User: A phenylalanine on a helix of a rhodanese domain-containing protein from Rhodobacterales faces a 70-residue minibinder. How do the two meet?

Target: MTFTRRHIMALLAAVPFQSLATQSTAQSSDIWSATDSYAALSKGDIRMLDIRTPPEWAETGVAKGAWPVNLHDRSFGKRLFAAQELAQGRPVALICATGGRTGGVLGYLRQSAFAGFIDVSEGMMGSPAGPGWLKLGLPIVPAAEALAALPDVLRA

Starting binder: KKPKAKKNGNYSPKEIFEEVMEEAEYLYNEGFEDEEEIMEELYEYLKEVYDDEEEALNLLKLFYYFLFGP

Here is the predicted structure of the unmutated complex.
């Protein structure tokens, strides 16, 4: 059976991402607070990606212990799964500015049955889920320090 | 080398993702810059990997998001 370009785009539009993401967000086991995420990260029980952009990292710093991996990089997916492999069975938490980007990524991952990821839905700057990493006073490091600590397999 | 995914789960999500991203990069370098053309080729590739069309479509949406999303 042969699909035309219009058929593929129609198939993409026929399954709304929002509906699947809404169902998935009811599961609290993969949505963590910033405080719980930092506690686990500092113990070495999880790994964390800061999926914001380089200007955002420069402006605020990066969550201490997180790997800065830009969502808008074409290699993001490859780096995401490499991070999961580096995590060696530990969950990989994702944090962005206000939870929008991580909610989107996690929605598609759940829909595709990729497990092992956590949404830090408060973000760095806060969201309806809570005040966020920065307002909670959780530790940060300068962007240059976080980038210097980035494993080679996660570099662009 | 074209992996064929079977229900026994011999391929990791990372291996499947890498295969799809290599195909997408190949198409882009060959001059397929039209999103629809790239996605059509990726869909045909995913159908060779997954027996279940719904699983193939879900993965296609994930790759669309990673390639052309925010």
């Amino acid at each position: 059976m042969t699909f035309t370009r219009r058929h593929i785009m129609a198939l993409l539009a026929a399954v709304p991402f929002q509906s699947l993401a809404t169902q998935s967000t009811a599961q609290s086991s993969d949505i963590w607070s910033a405080t719980d995420s930092y506690a686990a990260l500092s113990k070495g029980d999880i790994r964390m990606l800061d999926i914001r952009t380089p200007p955002e990292w420069a402006e605020t710093g990066v969550a201490k212990g997180a790997w800065p991996v830009n969502l808008h990089d074409r290699s993001f997916g490859k780096r995401l799964f490499a991070a999961q492999e580096l995590a060696q069975g530990r969950p990989v938490a994702l944090i962005c500015a206000t939870g929008g980007r991580t909610g989107g990524v996690l929605g598609y991952l759940r829909q595709s049955a990729f497990a092992g990821f956590i949404d830090v839905s408060e973000g760095m700057m806060g969201s309806p889920a809570g005040p966020g990493w920065l307002k909670l006073g959780l530790p940060i490091v300068p962007a240059a320090e976080a980038l210097a600590a980035l494993p080679d397999v996660l570099r662009a | 080398k074209k992996p064929k995914a079977k229900k026994n789960g011999n391929y990791s999500p990372k291996e499947i993702f890498e295969e799809v991203m290599e195909e997408a990069e190949y198409l882009y370098n060959e001059g397929f810059e039209d999103e629809e053309e790239i996605m059509e080729e990726l869909y045909e590739y995913l159908k060779e990997v997954y027996d279940d069309e719904e699983e193939a479509l879900n993965l296609l949406k994930l790759f669309y998001y990673f390639l052309f999303g925010p």

Advisor: That residue, target F81, meets the binder's first helix. The third helix lies against target V105, Y108, L109 and F114, and the second reaches the target's N-terminal segment. All structures and binding effects here are computed rather than measured, and may be mistaken. Each variant is made from the best design so far, called the reference, and compared with it.

User: What does K14T/F17A/M21L do in the first helix?

Advisor: K14 starts against target F81 and salt-bridges to E85, F17 touches target G77 and F81, and M21 grazes target R74. The modelled interaction gets stronger, making this the reference. T14 hydrogen-bonds to target E85 and the F81 backbone, A17 still touches F81, and L21 meets target R74, S75 and K78. Smaller side chains may let the helices fit more closely.

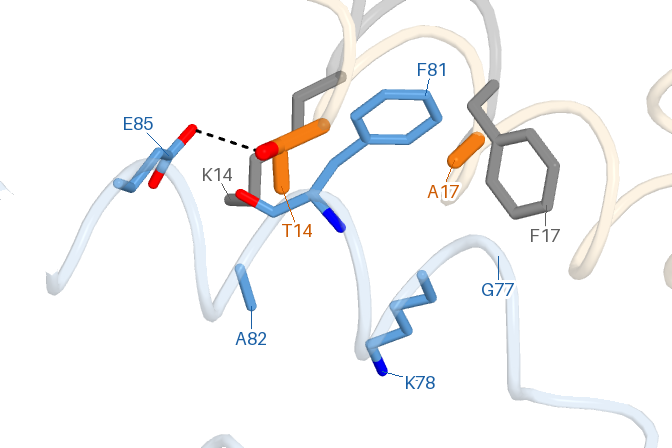
K14T/F17A is shown near target F81 and E85, with old side chains gray, new ones orange and target residues blue. These views use one predicted model apiece and draw its polar contacts as dashes; the text goes by what most predictions agree on, which may be fewer bonds.

User: And T14E/E40R?

Advisor: T14 bonds to target F81 and E85, while second-helix E40 touches target F3. This pair is expected to hurt badly, and no reliable pose emerges. Repulsion between the new glutamate and target E85 is one possible cause.

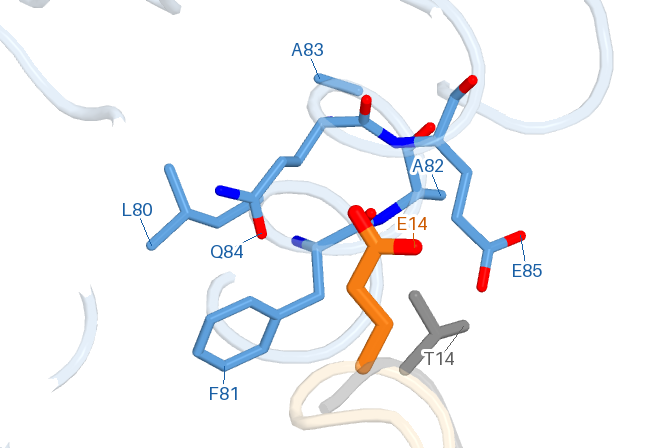
T14E is overlaid on the earlier pose beside target F81, Q84 and E85.

User: What about E18I/Y28F/K61D?

Advisor: E18 touches target K78, Y28 has no steady partner, and third-helix K61 rests on target L12 and Y108. The modelled interface improves greatly, and all three mutations carry forward. In a shifted pose, I18 meets target F81 and E85, F28 meets target R74, and D61 only brushes target Y108 and Q111. Binder L21 also reaches F81, so better burial of that ring may contribute.

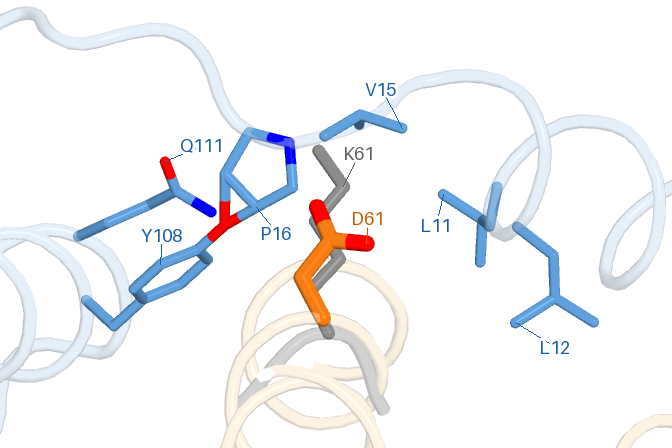
K61D appears with target L12, Y108 and Q111.

User: How does E53W/Y64V fare?

Advisor: Neither third-helix residue has a steady contact in the reference, yet the modelled interaction gets much weaker. W53 finds no partner, V64 touches target R5, and binder L62 and F66 lose target L109 and F81 respectively. The mutations may disturb the helix's seating indirectly.

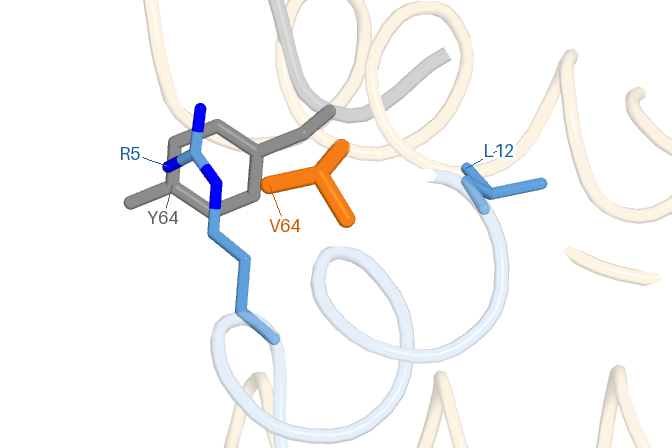
Y64V is drawn with target R5 and L12.

User: What happens with F28Y/D61V/P70I?

Advisor: F28 touches target R74, D61 grazes target Y108 and Q111, and terminal P70 touches target L71 while its backbone bonds to H72. The modelled interface deteriorates sharply. Y28 keeps R74, but V61 meets target L11 and L12, and I70 moves to target L12 and Y108. Losing the terminal hydrogen bond may be part of the cost.

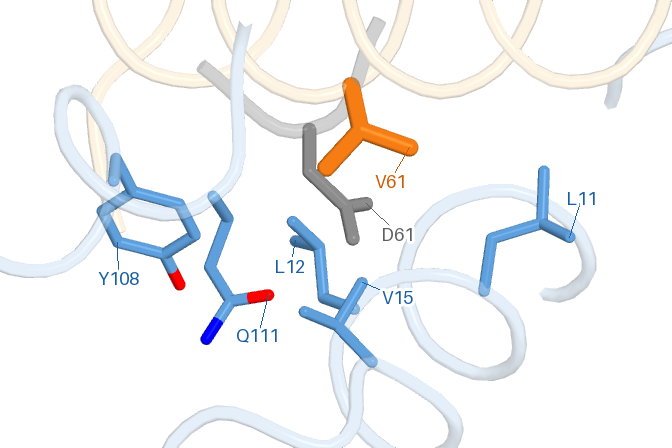
D61V is shown among target L11, L12 and Y108.

User: And F28L/Y65F/F66N?

Advisor: F28 rests on target R74. In the third helix, Y65 covers target G104, V105 and Y108, and F66 covers target F76, G77, L80, F81 and V105. The mutations are expected to hurt severely, with no dependable pose. A polar asparagine probably suits that hydrophobic patch poorly, although it is not tested alone.

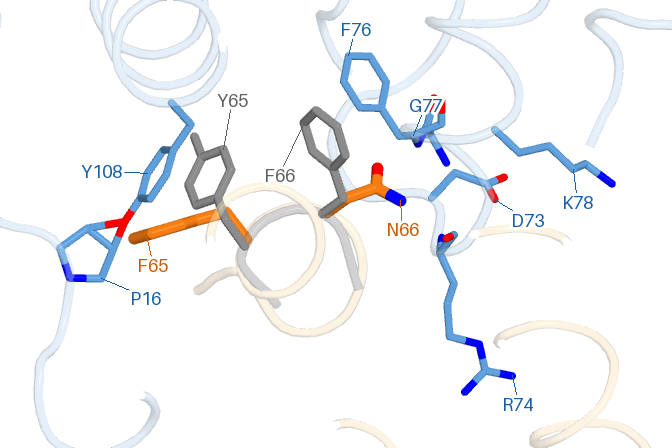
F66N and Y65F are overlaid on the earlier pose near target F76, G77 and Y108.

User: What does E22Y/E36K/L62F do?

Advisor: E22 touches target K78, E36 lacks a steady partner, and third-helix L62 sits among target Y108, L109 and F114. The modelled interaction becomes far weaker. Y22 keeps K78, K36 grazes target T4, and F62 adds target F81 and S112. The pose shifts and binder N58 loses hydrogen bonds to target Q111 and S112, perhaps because the ring is too bulky.

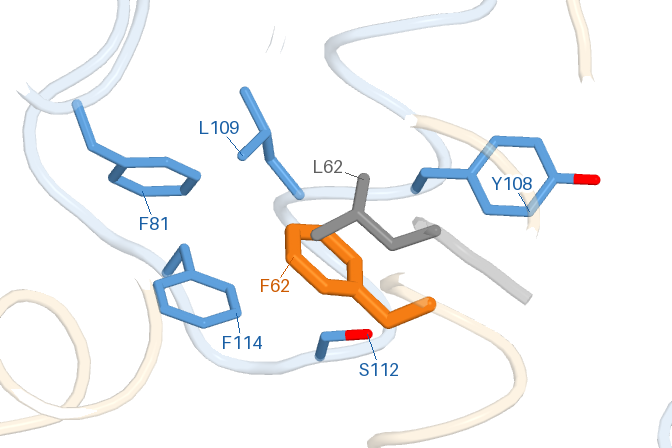
L62F appears among target F81, Y108, L109 and F114.

User: What about L62T/P70I?

Advisor: L62 occupies that same patch, and P70 holds target L71 and H72. Here the modelled interface deteriorates. T62 keeps target Y108 and bonds to S112 but leaves L109 and F114, while I70 touches H72 without the hydrogen bond. Either loss could matter.

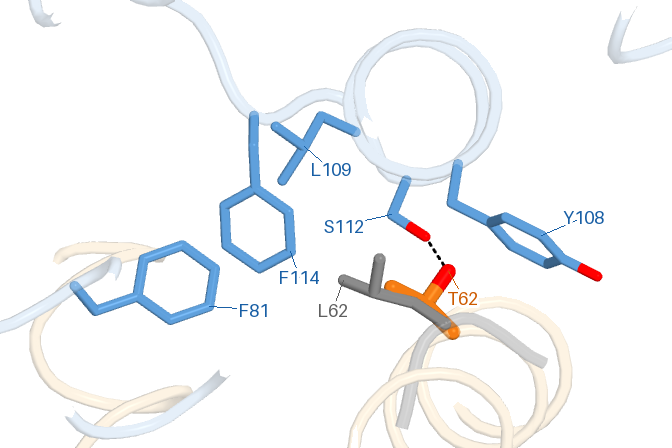
L62T is drawn beside target Y108, L109, S112 and F114.

User: And N58H/D61F/L62S?

Advisor: N58 hydrogen-bonds to target Q111 and S112, D61 brushes target Y108 and Q111, and L62 contacts target Y108, L109 and F114. A much weaker interaction is predicted, with no trustworthy pose. Removing neighbouring polar and hydrophobic contacts together may unseat the third helix.

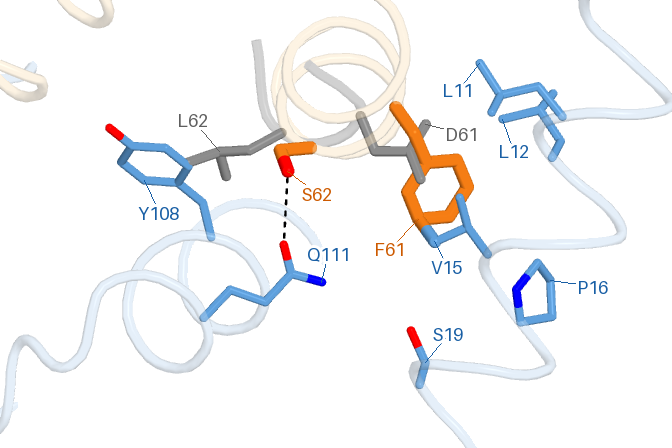
L62S and D61F are shown with target L12, Y108 and Q111.

User: How does T14E/Y43M/P70H compare?

Advisor: T14 now touches target F81 and bonds to Q84, second-helix Y43 grazes target I8, and P70 holds target L71 and H72. This variant is expected to hurt greatly, and its pose is uncertain. Both variants containing T14E fare this way, which casts suspicion on an acid near target E85.

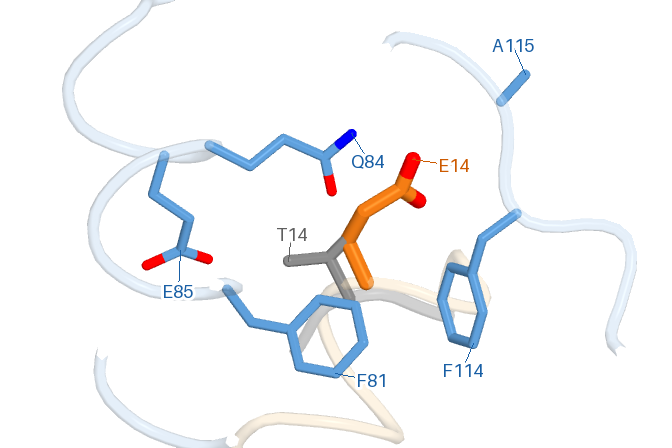
T14E is overlaid on the earlier pose near target F81, Q84 and E85.

User: What comes of P13K/F28Y?

Advisor: In the first helix, P13 touches target F114 and F28 touches target R74. The modelled interface improves, and this becomes the reference. Both contacts persist, and K13 adds a hydrogen bond to the target's S112 backbone. As the pose shifts, the backbone of binder L67 also bonds to R74. These added bonds may explain the gain.

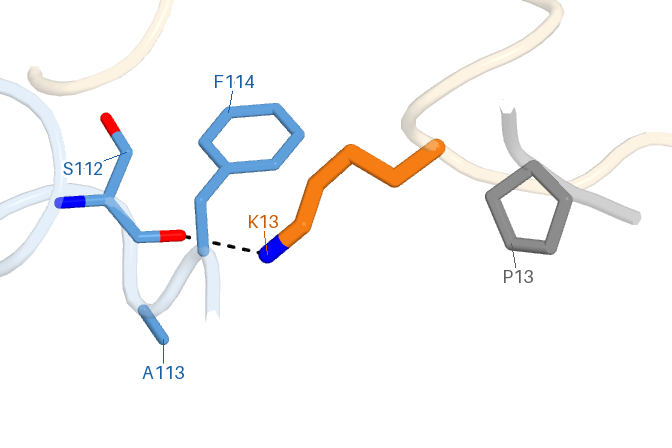
P13K appears beside target S112, A113 and F114.

User: And K13L/L21F/L62I?

Advisor: K13 engages target S112 and F114, L21 covers target G77, K78 and F81, and L62 meets target Y108, L109 and F114. The modelled interaction weakens greatly. F21 keeps the same partners, but L13 loses the S112 bond, I62 loses L109, and binder N58 loses its bonds to target Q111. Shape seems to matter as well as hydrophobicity.

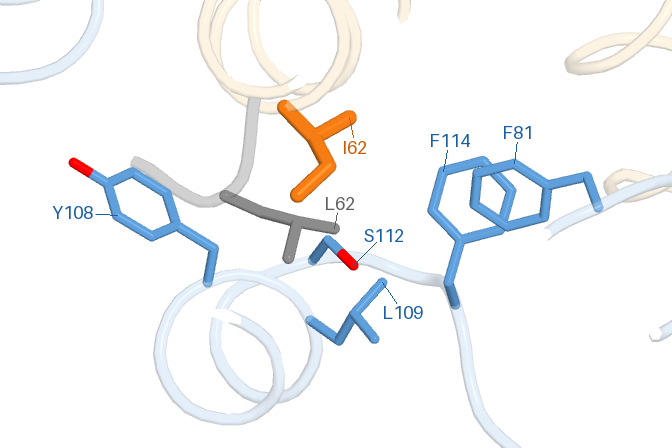
L62I is shown among target Y108, L109 and F114.

User: What does E22T/N29D/L59M do?

Advisor: E22 touches target K78, N29 grazes target R74, and third-helix L59 rests on target F114. The modelled interaction is essentially unchanged, so the reference stays. T22 only brushes K78, D29 salt-bridges to R74, and M59 keeps F114. An exposed salt bridge may add little, or the changes may cancel.

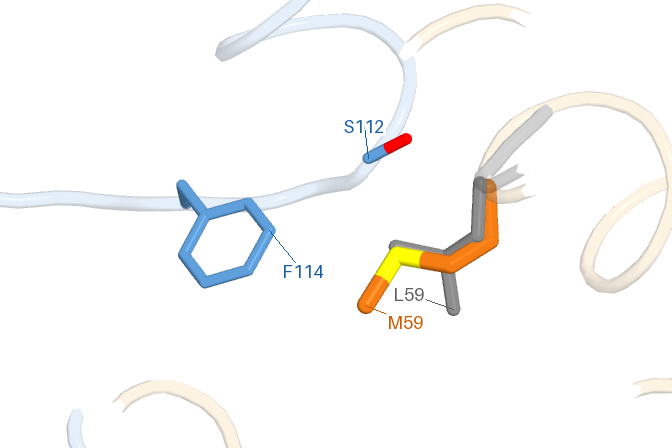
L59M is drawn near target S112 and F114, with the old binder overlaid on the new pose.

User: What about Y28F/L62T?

Advisor: Y28 lies against target R74, and L62 against target Y108, L109 and F114. The modelled interface holds about level, and the reference is kept. F28 retains R74, while T62 gives up L109 and F114 but hydrogen-bonds to target S112 and the Y108 backbone. Those bonds may offset the lost packing, so threonine is not necessarily to blame in L62T/P70I.

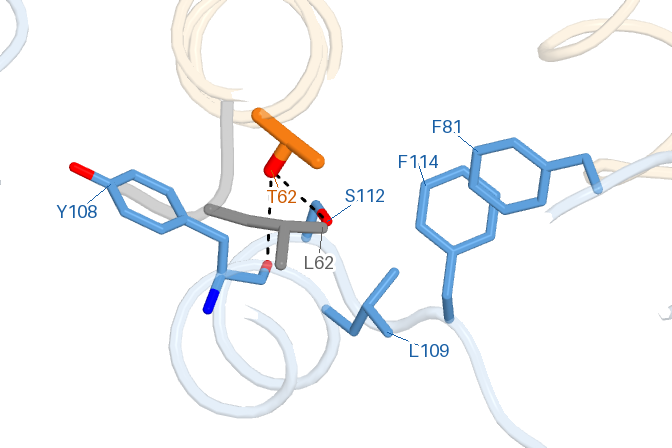
L62T appears with target Y108, S112 and F114.

User: And L21F/Y43L/Y65I?

Advisor: L21 covers target G77, K78 and F81, Y43 has no steady partner, and Y65 touches target V105 and Y108. The modelled interface deteriorates markedly. F21 keeps its partners and L43 finds none, while I65 loses V105 in a shifted pose. Extra bulk at 21 or the missing ring at 65 could be responsible.

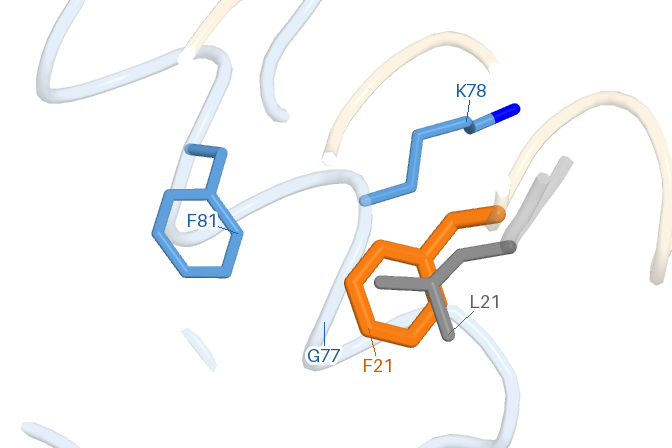
L21F is shown against target G77, K78 and F81.

User: How does P3A/A5L/K13P fare?

Advisor: Binder loop residues P3 and A5 make no steady contact, while K13 bonds to target S112 and touches F114. The combination is expected to hurt. A3 and L5 remain unengaged, and P13 keeps F114 but loses the bond. That supports a role for the lysine, though indirect loop effects remain possible.

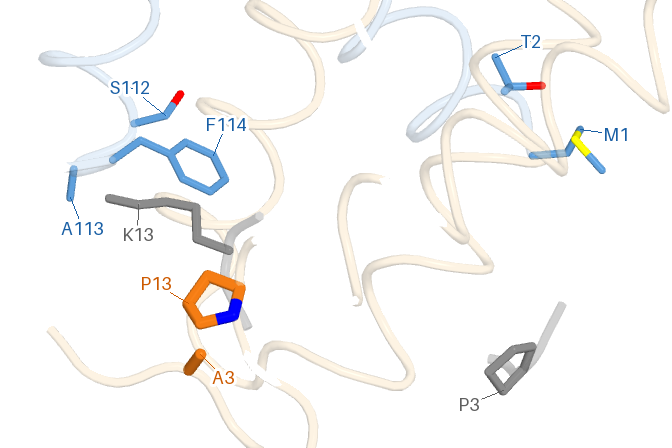
K13P and P3A are drawn with target M1, T2, S112 and F114.

User: Which design is best overall, and what does this target want?

Advisor: The design carrying P13K/K14T/F17A/E18I/M21L/K61D is best, with a modelled interaction far stronger than the start's and a confidently predicted interface.

Its sequence is: KKPKAKKNGNYSKTEIAIEVLEEAEYLYNEGFEDEEEIMEELYEYLKEVYDDEEEALNLLDLFYYFLFGP

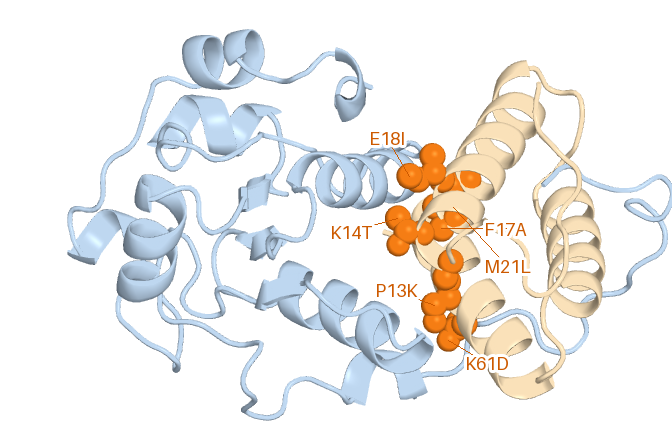
The whole complex shows the target in pale blue and the binder in pale orange, with side chains that differ from the start as orange spheres.

The predictions favor small or aliphatic side chains around target F81, supplied by binder T14, A17, I18 and L21. On the third helix, they favor aromatic Y65 against target V105 and Y108, and F66 against target F76, L80 and F81. Leucine at binder position 62 suits target Y108, L109 and F114, although threonine is tolerated in one setting. Hydrogen bonds border this core, from binder K13 and N58 to target S112, N58 to target Q111, and the binder's P70 backbone to target H72.

They disfavor variants with an acid at binder position 14, a ring at 21 or 62, no ring at 65 or 66, or a replacement for P70. Because the mutations always come in groups, each of these preferences is an inference.